Shaping an antibody interface against a DUF1858 protein

The starting design is an antibody Fv that sits across a helix and the C-terminal stretch of a DUF1858 domain-containing protein from Lactobacillaceae. All structures and binding effects here are model predictions, and experiments might show otherwise.

Target sequence: MSQKVIDFEVPIHQLAQEYPDFVDIMYSIGFTKIKVPGMLNTVGKIINLKKGSKAMGIPQDKIAQAFEERGYELKNYDQ

Starting design: VH: QVQLVQSGAEVKKPGASVKVSCKASGYTSTTRPINWVRQAPGQGLEWMGWIRPKIGKTNYAQKVQGRVTMTADTSTSTAYMDLRSLRSDDTAVYYCARKHNIVSGEEYKLFYVWGQGTTVTVSS VL: DIVMTQTPLSLSVTPGQPASISCKSSQSLSDPGGYTFLYWYLQKPGQPPQLLIYEASKRESGVPDRFSGSGSGTDFTLKISRVEAEDVGIYYCMQSGDLSYTFGQGTKVEIK

Here is the predicted structure of the unmutated complex.
């Protein structure tokens, strides 16, 4: 309820719907395609943060750090 | 309140090893990194590495890569830093540090907690 | 390694006067979206370091508003608008932008 959690195994579309700052945080660390119109409603329903990390070459640790700095806890973060 | 309590001072000879412990009391995360930072006498701060307790993932500073092992026991909320092949320039105060989340009603707050420090002296 | 360079290394300030500390990094600490992996710490005599500023400009809980951070990219500044006796100590900038951390050399702040 009050705890913010980023689950690395759920689709990024779901995280973007749940957390108002999710898209901006992802953009800030180099996931610039996340703001392309239609991307969340198509690709974002298929991929999770683990797959997105691999596809974009952005280390999961960098993603983890960005969300942890903003008060998120992590789930299924295990490389 | 959350505290990090470290093990006591150590005196070692060159070539020996030291293992410093850092026990968390109060509410603690098992996923957030625990950092180790050292400070030689009269010198600045030097980051040594971090460990994520639950999964055991580590990241070590290049200067100590190959000589350091960081571990954690989540059942006792204790992290360990083991530094091997000690040299005189390893003489320092060793700190553990961690960021904690505090949720108070609708507000979310972060703050850093540092251990009290562990003095390690390496001399012949 | 990202090198962090602080200036000055020592600063003597009359109580109530402002102080300013510069920190420069050898590589940008700002990502494409503007997130900045820059921290300021104060280490008072005989104490562990304490966090003052994170993300270059955000004050940690409990830090007085006379402390302010600014900067982006490679150039960062910590300002103390009115130095008090309790502000004495060594100030460090620190970066985490490459998942390993680097501290600046420290700036010793004293009251004259």
């Amino acid at each position: 309820m009050s705890q913010k959690v980023i689950d690395f195994e759920v689709p990024i579309h779901q995280l973007a719907q749940e957390y108002p700052d999710f898209v901006d945080i992802m953009y800030s660390i180099g996931f610039t395609k996340i703001k392309v119109p239609g991307m969340l409603n198509t690709v974002g329903k298929i991929i999770n943060l683990k797959k997105g990390s691999k596809a974009m070459g952005i280390p999961q640790d960098k993603i983890a750090q960005a969300f942890e700095e903003r008060g998120y806890e992590l789930k299924n973060y295990d490389q | 309140q959350v505290q990090l309590v470290q093990s006591g001072a150590e005196v070692k000879k060159p070539g020996a090893s030291v293992k410093v412990s850092c026990k968390a009391s109060g509410y603690t995360s098992t996923t957030r990194p625990i950092n180790w930072v050292r400070q030689a006498p009269g010198q600045g701060l030097e980051w040594m590495g971090w460990i994520r307790p639950k999964i055991g993932k580590t990241n070590y500073a290049q200067k100590v890569q190959g000589r350091v092992t960081m571990t954690a026991d989540t059942s006792t909320s204790t992290a360990y830093m083991d530094l091997r092949s000690l040299r005189s320039d390893d003489t320092a105060v060793y700190y553990c540090a961690r960021k904690h989340n505090i949720v108070s009603g609708e507000e979310y707050k972060l703050f850093y907690v540092w251990g009290q420090g562990t003095t390690v002296t390496v001399s012949s | 390694d990202i090198v962090m360079t602080q200036t000055p290394l020592s600063l003597s300030v009359t109580p109530g006067q402002p102080a300013s500390i510069s920190c420069k990094s050898s590589q940008s600490l700002s990502d494409p979206g503007g997130y900045t992996f820059l921290y300021w710490y104060l280490q008072k005599p005989g104490q562990p370091p304490q966090l003052l500023i994170y993300e270059a400009s955000k004050r940690e809980s409990g830090v007085p508003d006379r402390f302010s951070g600014s900067g982006s990219g490679t150039d960062f500044t910590l300002k103390i608008s009115r130095v008090e006796a309790e502000d004495v100590g060594i100030y460090y900038c620190m970066q985490s932008g490459d998942l390993s951390y680097t501290f600046g050399q420290g700036t010793k702040v004293e009251i004259k």

H: and L: mark the binder's heavy and light chains, and unprefixed residues belong to the target. Numbering is sequential along each chain.

The heavy chain meets acidic residues with positive charges: H:R32 pairs with E73, H:R52 with E68, H:K57 with D61 and H:K99 with E69. The light chain lies along the helix running from D61 to R70, where L:Y39 hydrogen-bonds to E69, and CDR-L1 reaches across to S28 and I29.

1. The mutation H:I55→T changes a CDR-H2 isoleucine that rests against Y77 and D78 in the target's tail. The modelled interface deteriorates, so the start remains the running best. Threonine only grazes Y77. The smaller, more polar side chain probably gives up useful packing, which a new salt bridge between L:D31 and K62 does not offset.

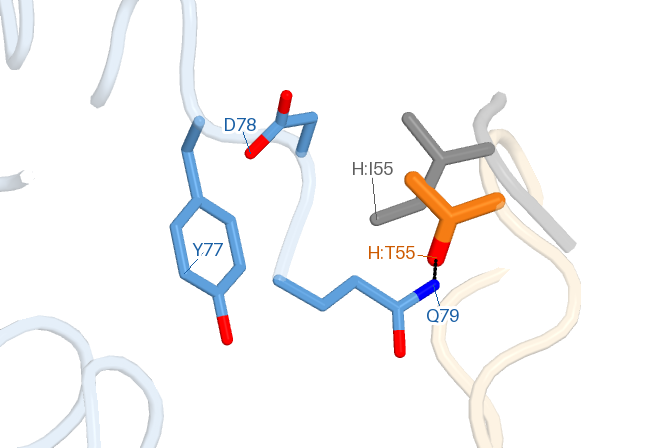
H:I55→T beside Y77, D78 and Q79, with the old side chain in gray, the new one in orange and target residues in blue. Dashes in these pictures mark polar contacts in a single prediction; the text counts only contacts that most of the models share.

2. In H:I55→T/L:Y35→F/L:F37→Y, the same mutation joins changes to two CDR-L1 rings: L:Y35 lies against R70, and L:F37 against K62 and Q65. The modelled interface improves, and this becomes the running best. H:T55 now contacts D78 and Q79, hydrogen-bonding to the Q79 backbone. Both rings touch E69, while L:F35 lies against R70 and L:Y37 hydrogen-bonds to it. R70 also trades its salt bridge with L:E55 for one with L:D31. Since threonine alone was unfavorable, the ring changes probably reseat the binder in a way that accommodates it, though their contributions cannot be separated.

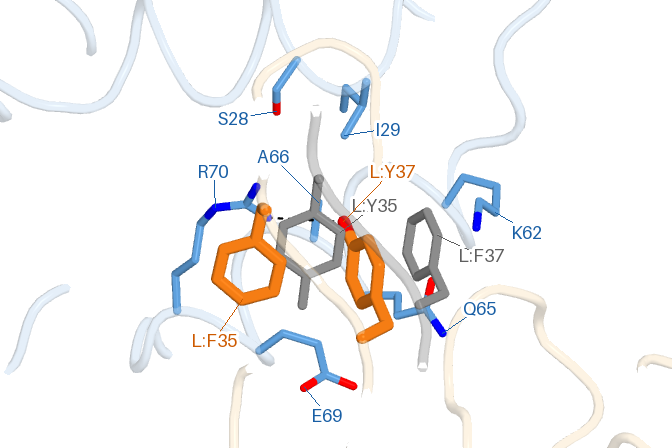
L:Y35→F/L:F37→Y with nearby target residues, including K62, Q65, E69 and R70.

3. L:S96→T adds a methyl group to a CDR-L3 serine that hydrogen-bonds to E69 and, through its backbone, to Q65. The modelled interface is essentially unchanged, and the mutation is not kept. Both bonds persist, suggesting that either small hydroxyl side chain serves here.

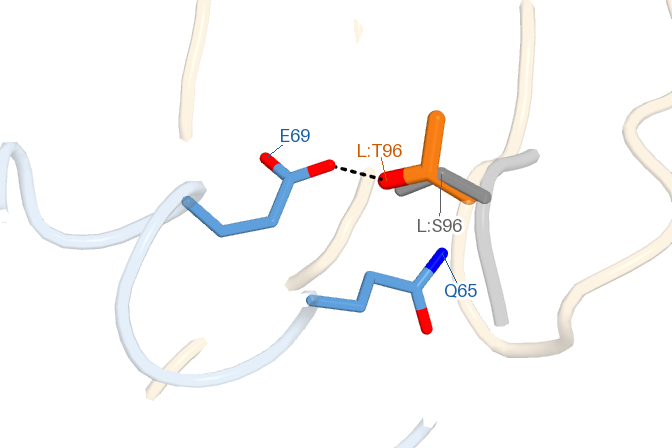
L:S96→T next to Q65 and E69.

4. H:L110→K/L:S96→T/L:G97→R combines that threonine with two positive charges. The old CDR-H3 leucine only brushes E69 and G71, and the glycine's backbone hydrogen-bonds to K62. Together they improve the modelled interface, and all three are carried forward. L:T96 keeps the serine's bonds, but H:K110 has no stable partner, L:R97 sits near the similarly charged K62, and the salt bridges from H:K57 and H:K99 disappear. These contacts do not explain the gain, although extra positive charge may suit the largely acidic site.

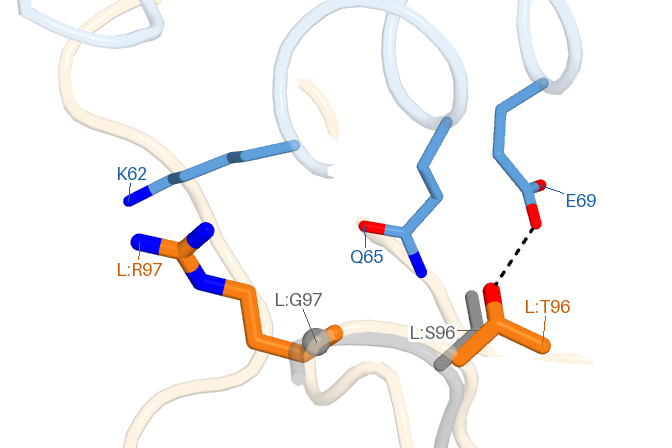
L:S96→T/L:G97→R alongside K62, Q65 and E69.

5. H:S29→F/H:Y108→L/L:Y101→F removes three hydroxyl groups. H:S29 hydrogen-bonds to E73, while H:Y108 and L:Y101 lightly touch G71 and Q65, respectively. Relative to design 4, the modelled interface deteriorates. L:F101 settles against Q65 and H:L108 skims G71, but H:F29 has no lasting contact, and H:T55 loses its bond to Q79. Lost polar contacts may be responsible, but this design cannot assign the cost to one mutation.

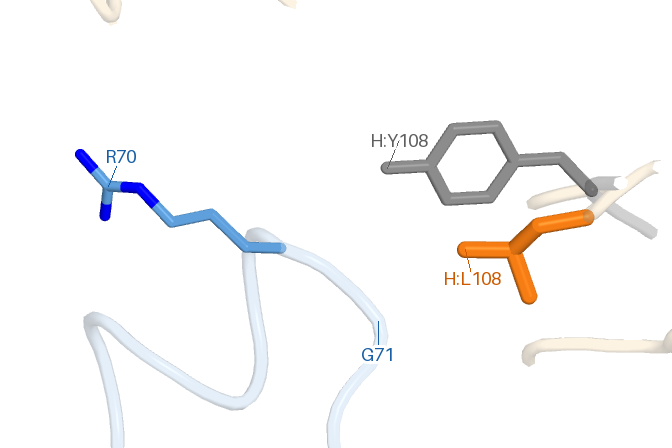
H:Y108→L near R70 and G71.

6. H:K54→N replaces a CDR-H2 lysine that has no consistent contact with the target. The modelled interface deteriorates, and lysine stays. Asparagine hydrogen-bonds to the Y77 backbone and H:K57 regains D61, but the bond from H:T55 to Q79 is lost. A new attachment to the tail may disturb its neighbor's.

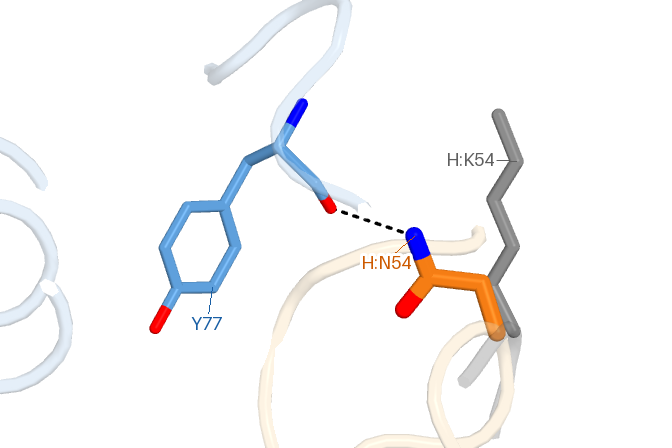
H:K54→N beside Y77.

7. L:S30→T alters a CDR-L1 serine that also lacks a regular partner. The modelled interface holds about level, leaving design 4 as the running best. Threonine likewise stays free of the target. L:D31 lets go of S28 while H:K57 pairs with D61, shifts that may be minor or may cancel.

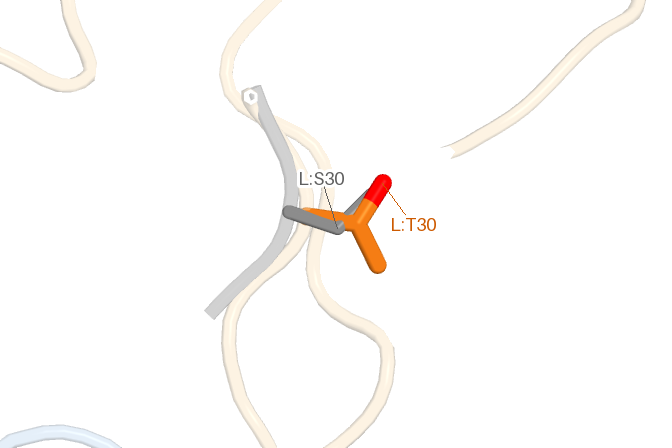
L:S30→T, with no target residue near enough to draw.

8. H:Y108→L, on its own, replaces the CDR-H3 tyrosine that brushes G71. Here the modelled interface deteriorates. Leucine fits more closely against G71, and the salt bridges to D61 and E69 return, yet H:T55 loses both its packing and its bond with Q79. The tyrosine may help maintain the binder's overall placement despite its light direct contact.

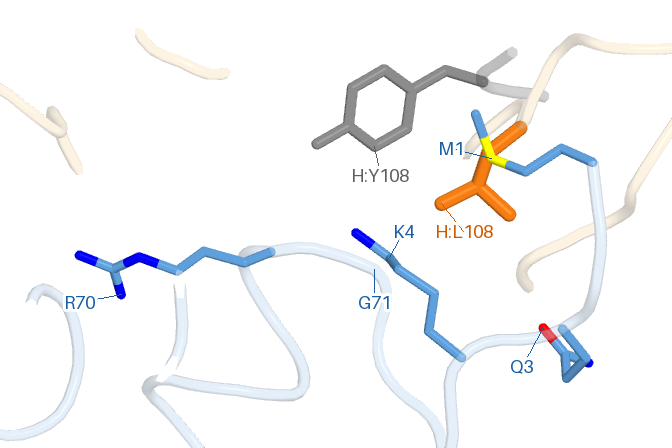
H:Y108→L among M1, Q3, K4, R70 and G71.

9. H:K57→S shortens a CDR-H2 lysine that lies against Q79. There is no clear change in the modelled interface, and the mutation is set aside. Serine hydrogen-bonds to D61, which also gains contacts with H:W50 and H:R52, and H:T31 bonds to E68. These gains plausibly balance the lost bonds from H:T55 to Q79 and from H:K99 to E68. A positive charge appears dispensable here.

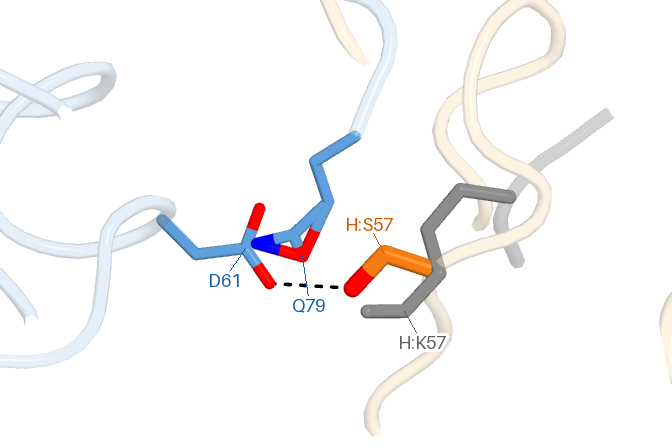
H:K57→S with D61 and Q79.

10. H:T30→S/H:K54→N/L:Y101→F changes two heavy-chain residues without stable contacts and the tyrosine that grazes Q65. The modelled interface deteriorates, so design 4 stands. H:S30 finds no partner, and H:N54 and L:F101 only skim Y77 and Q65. Salt bridges to D61 and E69 form, while H:T55 loses its bond to Q79. The asparagine is a plausible cause given design 6, but the other mutations may contribute.

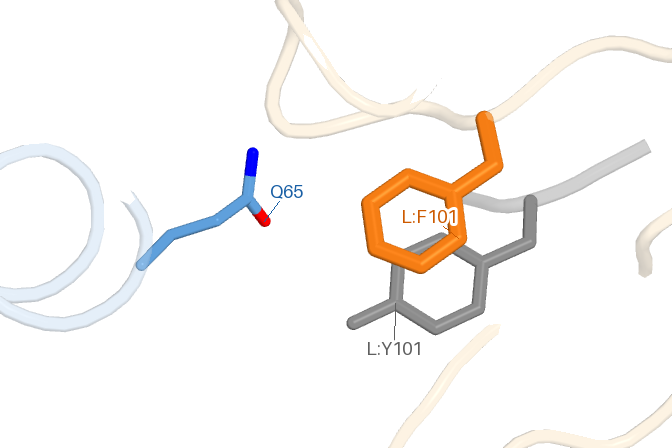
L:Y101→F next to Q65.

11. L:P32→K/L:G33→V/L:F35→W enlarges three CDR-L1 residues. The proline rests on S28, the glycine just reaches it, and the phenylalanine covers E69 and R70. With this set, the modelled interface deteriorates. L:K32 contacts Y27, L:V33 contacts D24 and S28, and L:W35 retains the ring's partners. Nothing in these contacts accounts for the loss; replacing a flexible glycine or crowding the loop could introduce strain.

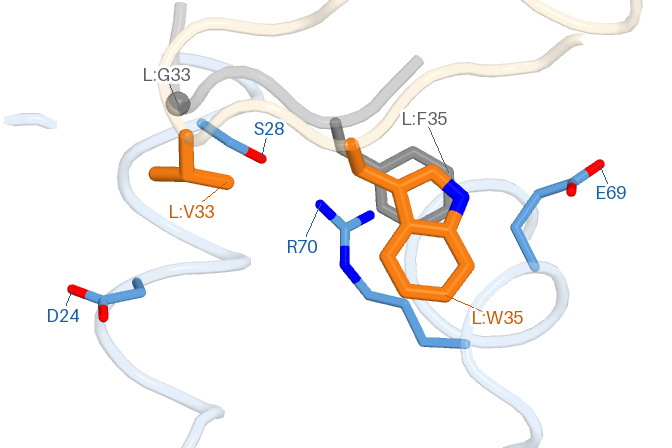
L:G33→V/L:F35→W with D24, S28, E69 and R70.

12. H:R32→I replaces the CDR-H1 arginine that forms a salt bridge with E73 and hydrogen-bonds to the backbones of E68 and Y72. The modelled interface deteriorates. Isoleucine makes only glancing contact with E68, and H:T55 parts from Q79. This acidic spot, with its available backbone carbonyls, probably needs the reach, charge and hydrogen-bond donors that arginine supplies.

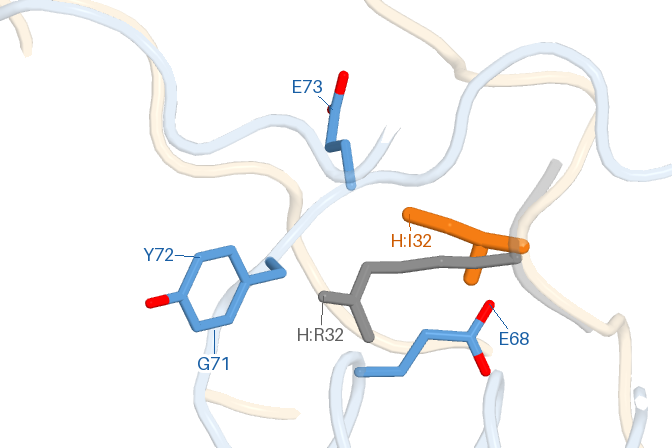
H:R32→I beside E68, G71, Y72 and E73.

13. L:P32→L changes only the CDR-L1 proline resting on S28. The modelled interface improves, and this design succeeds design 4 as the running best. Leucine keeps the packing and adds a backbone-to-backbone hydrogen bond with S28, while H:Y108 settles onto G71. Proline has no backbone NH to donate, so restoring that group is a likely reason for the gain. Design 11 also removed the proline, without gaining this bond, so the replacement and its neighbors seem to matter too.

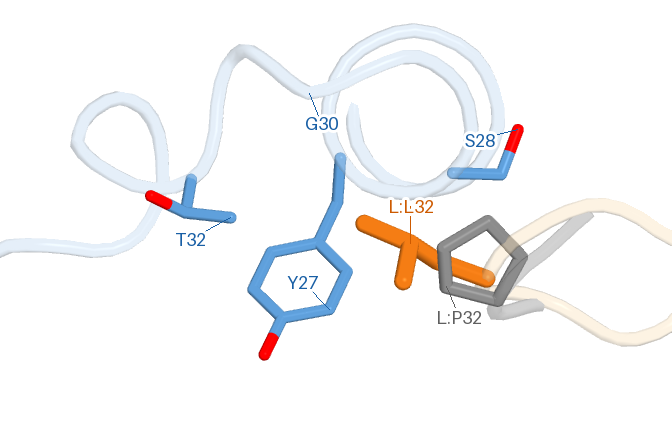
L:P32→L near Y27, S28, G30 and T32.

14. H:R52→H/L:F35→H/L:R97→Q touches three loops. H:R52 pairs with E68 and leans on Y77, L:F35 covers E69 and R70, and L:R97 sits near K62. The modelled interface deteriorates sharply. H:H52 keeps Y77 but offers E68 a hydrogen bond in place of the salt bridge. L:H35 bonds to R70 but leaves E69, and L:Q97 bonds to K62 through its backbone. Bonds from H:T55 to Q79 and H:N101 to E73 also vanish. Weaker charge pairing and reduced helix packing probably outweigh any relief of repulsion, though no mutation is isolated.

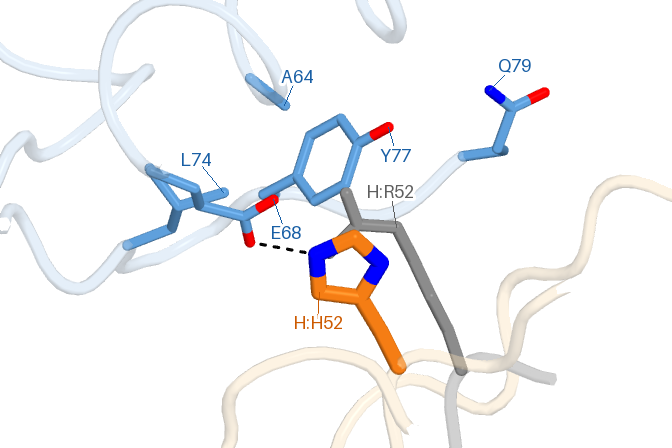
H:R52→H with A64, E68, L74, Y77 and Q79.

15. In H:T31→W/H:Y108→T/L:L32→H, the outgoing threonine touches L74 and the leucine holds S28. The tyrosine lies against Q3 and G71 and bonds to the G71 backbone. Compared with design 13, the modelled interface deteriorates. Tryptophan spreads from L74 through Y77 and onto Q79, and histidine preserves the backbone bond to S28. However, H:T108 loses touch with the target, and H:T55 leaves Q79. Removing the tyrosine may be the main cost, consistent with design 8, although the tryptophan could also displace the tail.

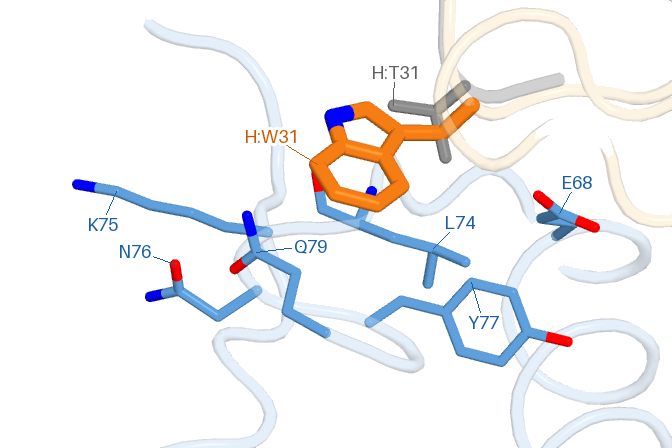
H:T31→W alongside E68, L74, K75, N76, Y77 and Q79.

16. H:S29→F, now alone, replaces a CDR-H1 serine that only just reaches E73 in the running best. The modelled interface deteriorates, and serine is retained. As in design 5, the ring finds no stable partner. H:K99 and H:K110 gain contacts with E69, but H:T55 releases Q79 and H:Y108 loses its bond to G71. Bulk here probably shifts the surrounding loops without adding packing of its own.

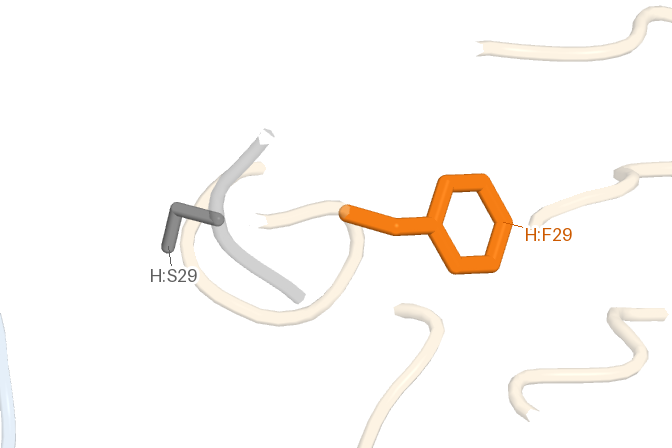
H:S29→F, with the old binder laid onto the new pose and no target residue close enough to draw.

The best design overall is design 13, which carries H:I55→T/H:L110→K/L:P32→L/L:Y35→F/L:F37→Y/L:S96→T/L:G97→R. Its modelled interface is greatly improved over the start and is predicted with confidence.

Final design: VH: QVQLVQSGAEVKKPGASVKVSCKASGYTSTTRPINWVRQAPGQGLEWMGWIRPKTGKTNYAQKVQGRVTMTADTSTSTAYMDLRSLRSDDTAVYYCARKHNIVSGEEYKKFYVWGQGTTVTVSS VL: DIVMTQTPLSLSVTPGQPASISCKSSQSLSDLGGFTYLYWYLQKPGQPPQLLIYEASKRESGVPDRFSGSGSGTDFTLKISRVEAEDVGIYYCMQTRDLSYTFGQGTKVEIK

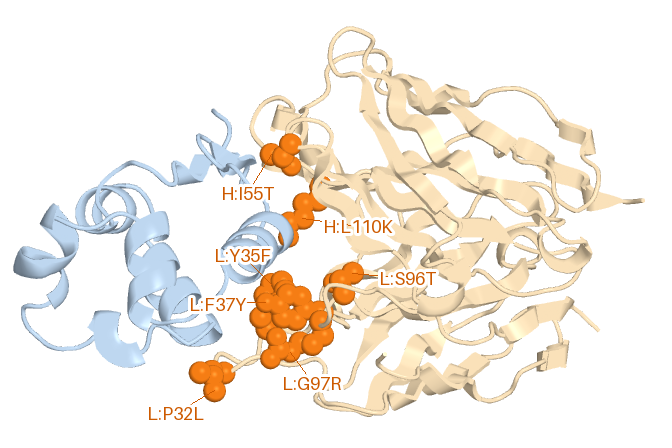
The whole final complex, with the target in pale blue, the binder in pale orange and side chains that differ from the start as orange spheres.

Against this target, the predictions favor long, positive side chains around E68, E69 and E73. Arginines at H:32 and H:52 supply the salt bridges, while lysines at H:99 and H:110 bond to the target's backbone and H:N101 bonds to E73. Around E69 and R70, they favor the aromatic group of L:F35, L:Y37 and L:Y39, supported by an acidic L:D31 facing R70 and by serine or threonine at L:96. At the edges, they favor leucine at L:32 with its backbone free to bond to S28, and tyrosine at H:108 against Q3 and G71. Threonine at H:55 holds Q79, but is favored only in company with the CDR-L1 ring changes.

The predictions tolerate serine at H:57 and threonine at L:30. They argue against phenylalanine at H:29, isoleucine at H:32, asparagine at H:54 and smaller side chains at H:108. Histidines at H:52 and L:35, and added bulk across CDR-L1, are suspect on the evidence of combined mutations only. They also give no reason to chase a salt bridge from H:K57 to D61, which repeatedly returns without improvement, often as the hold on Q79 is lost.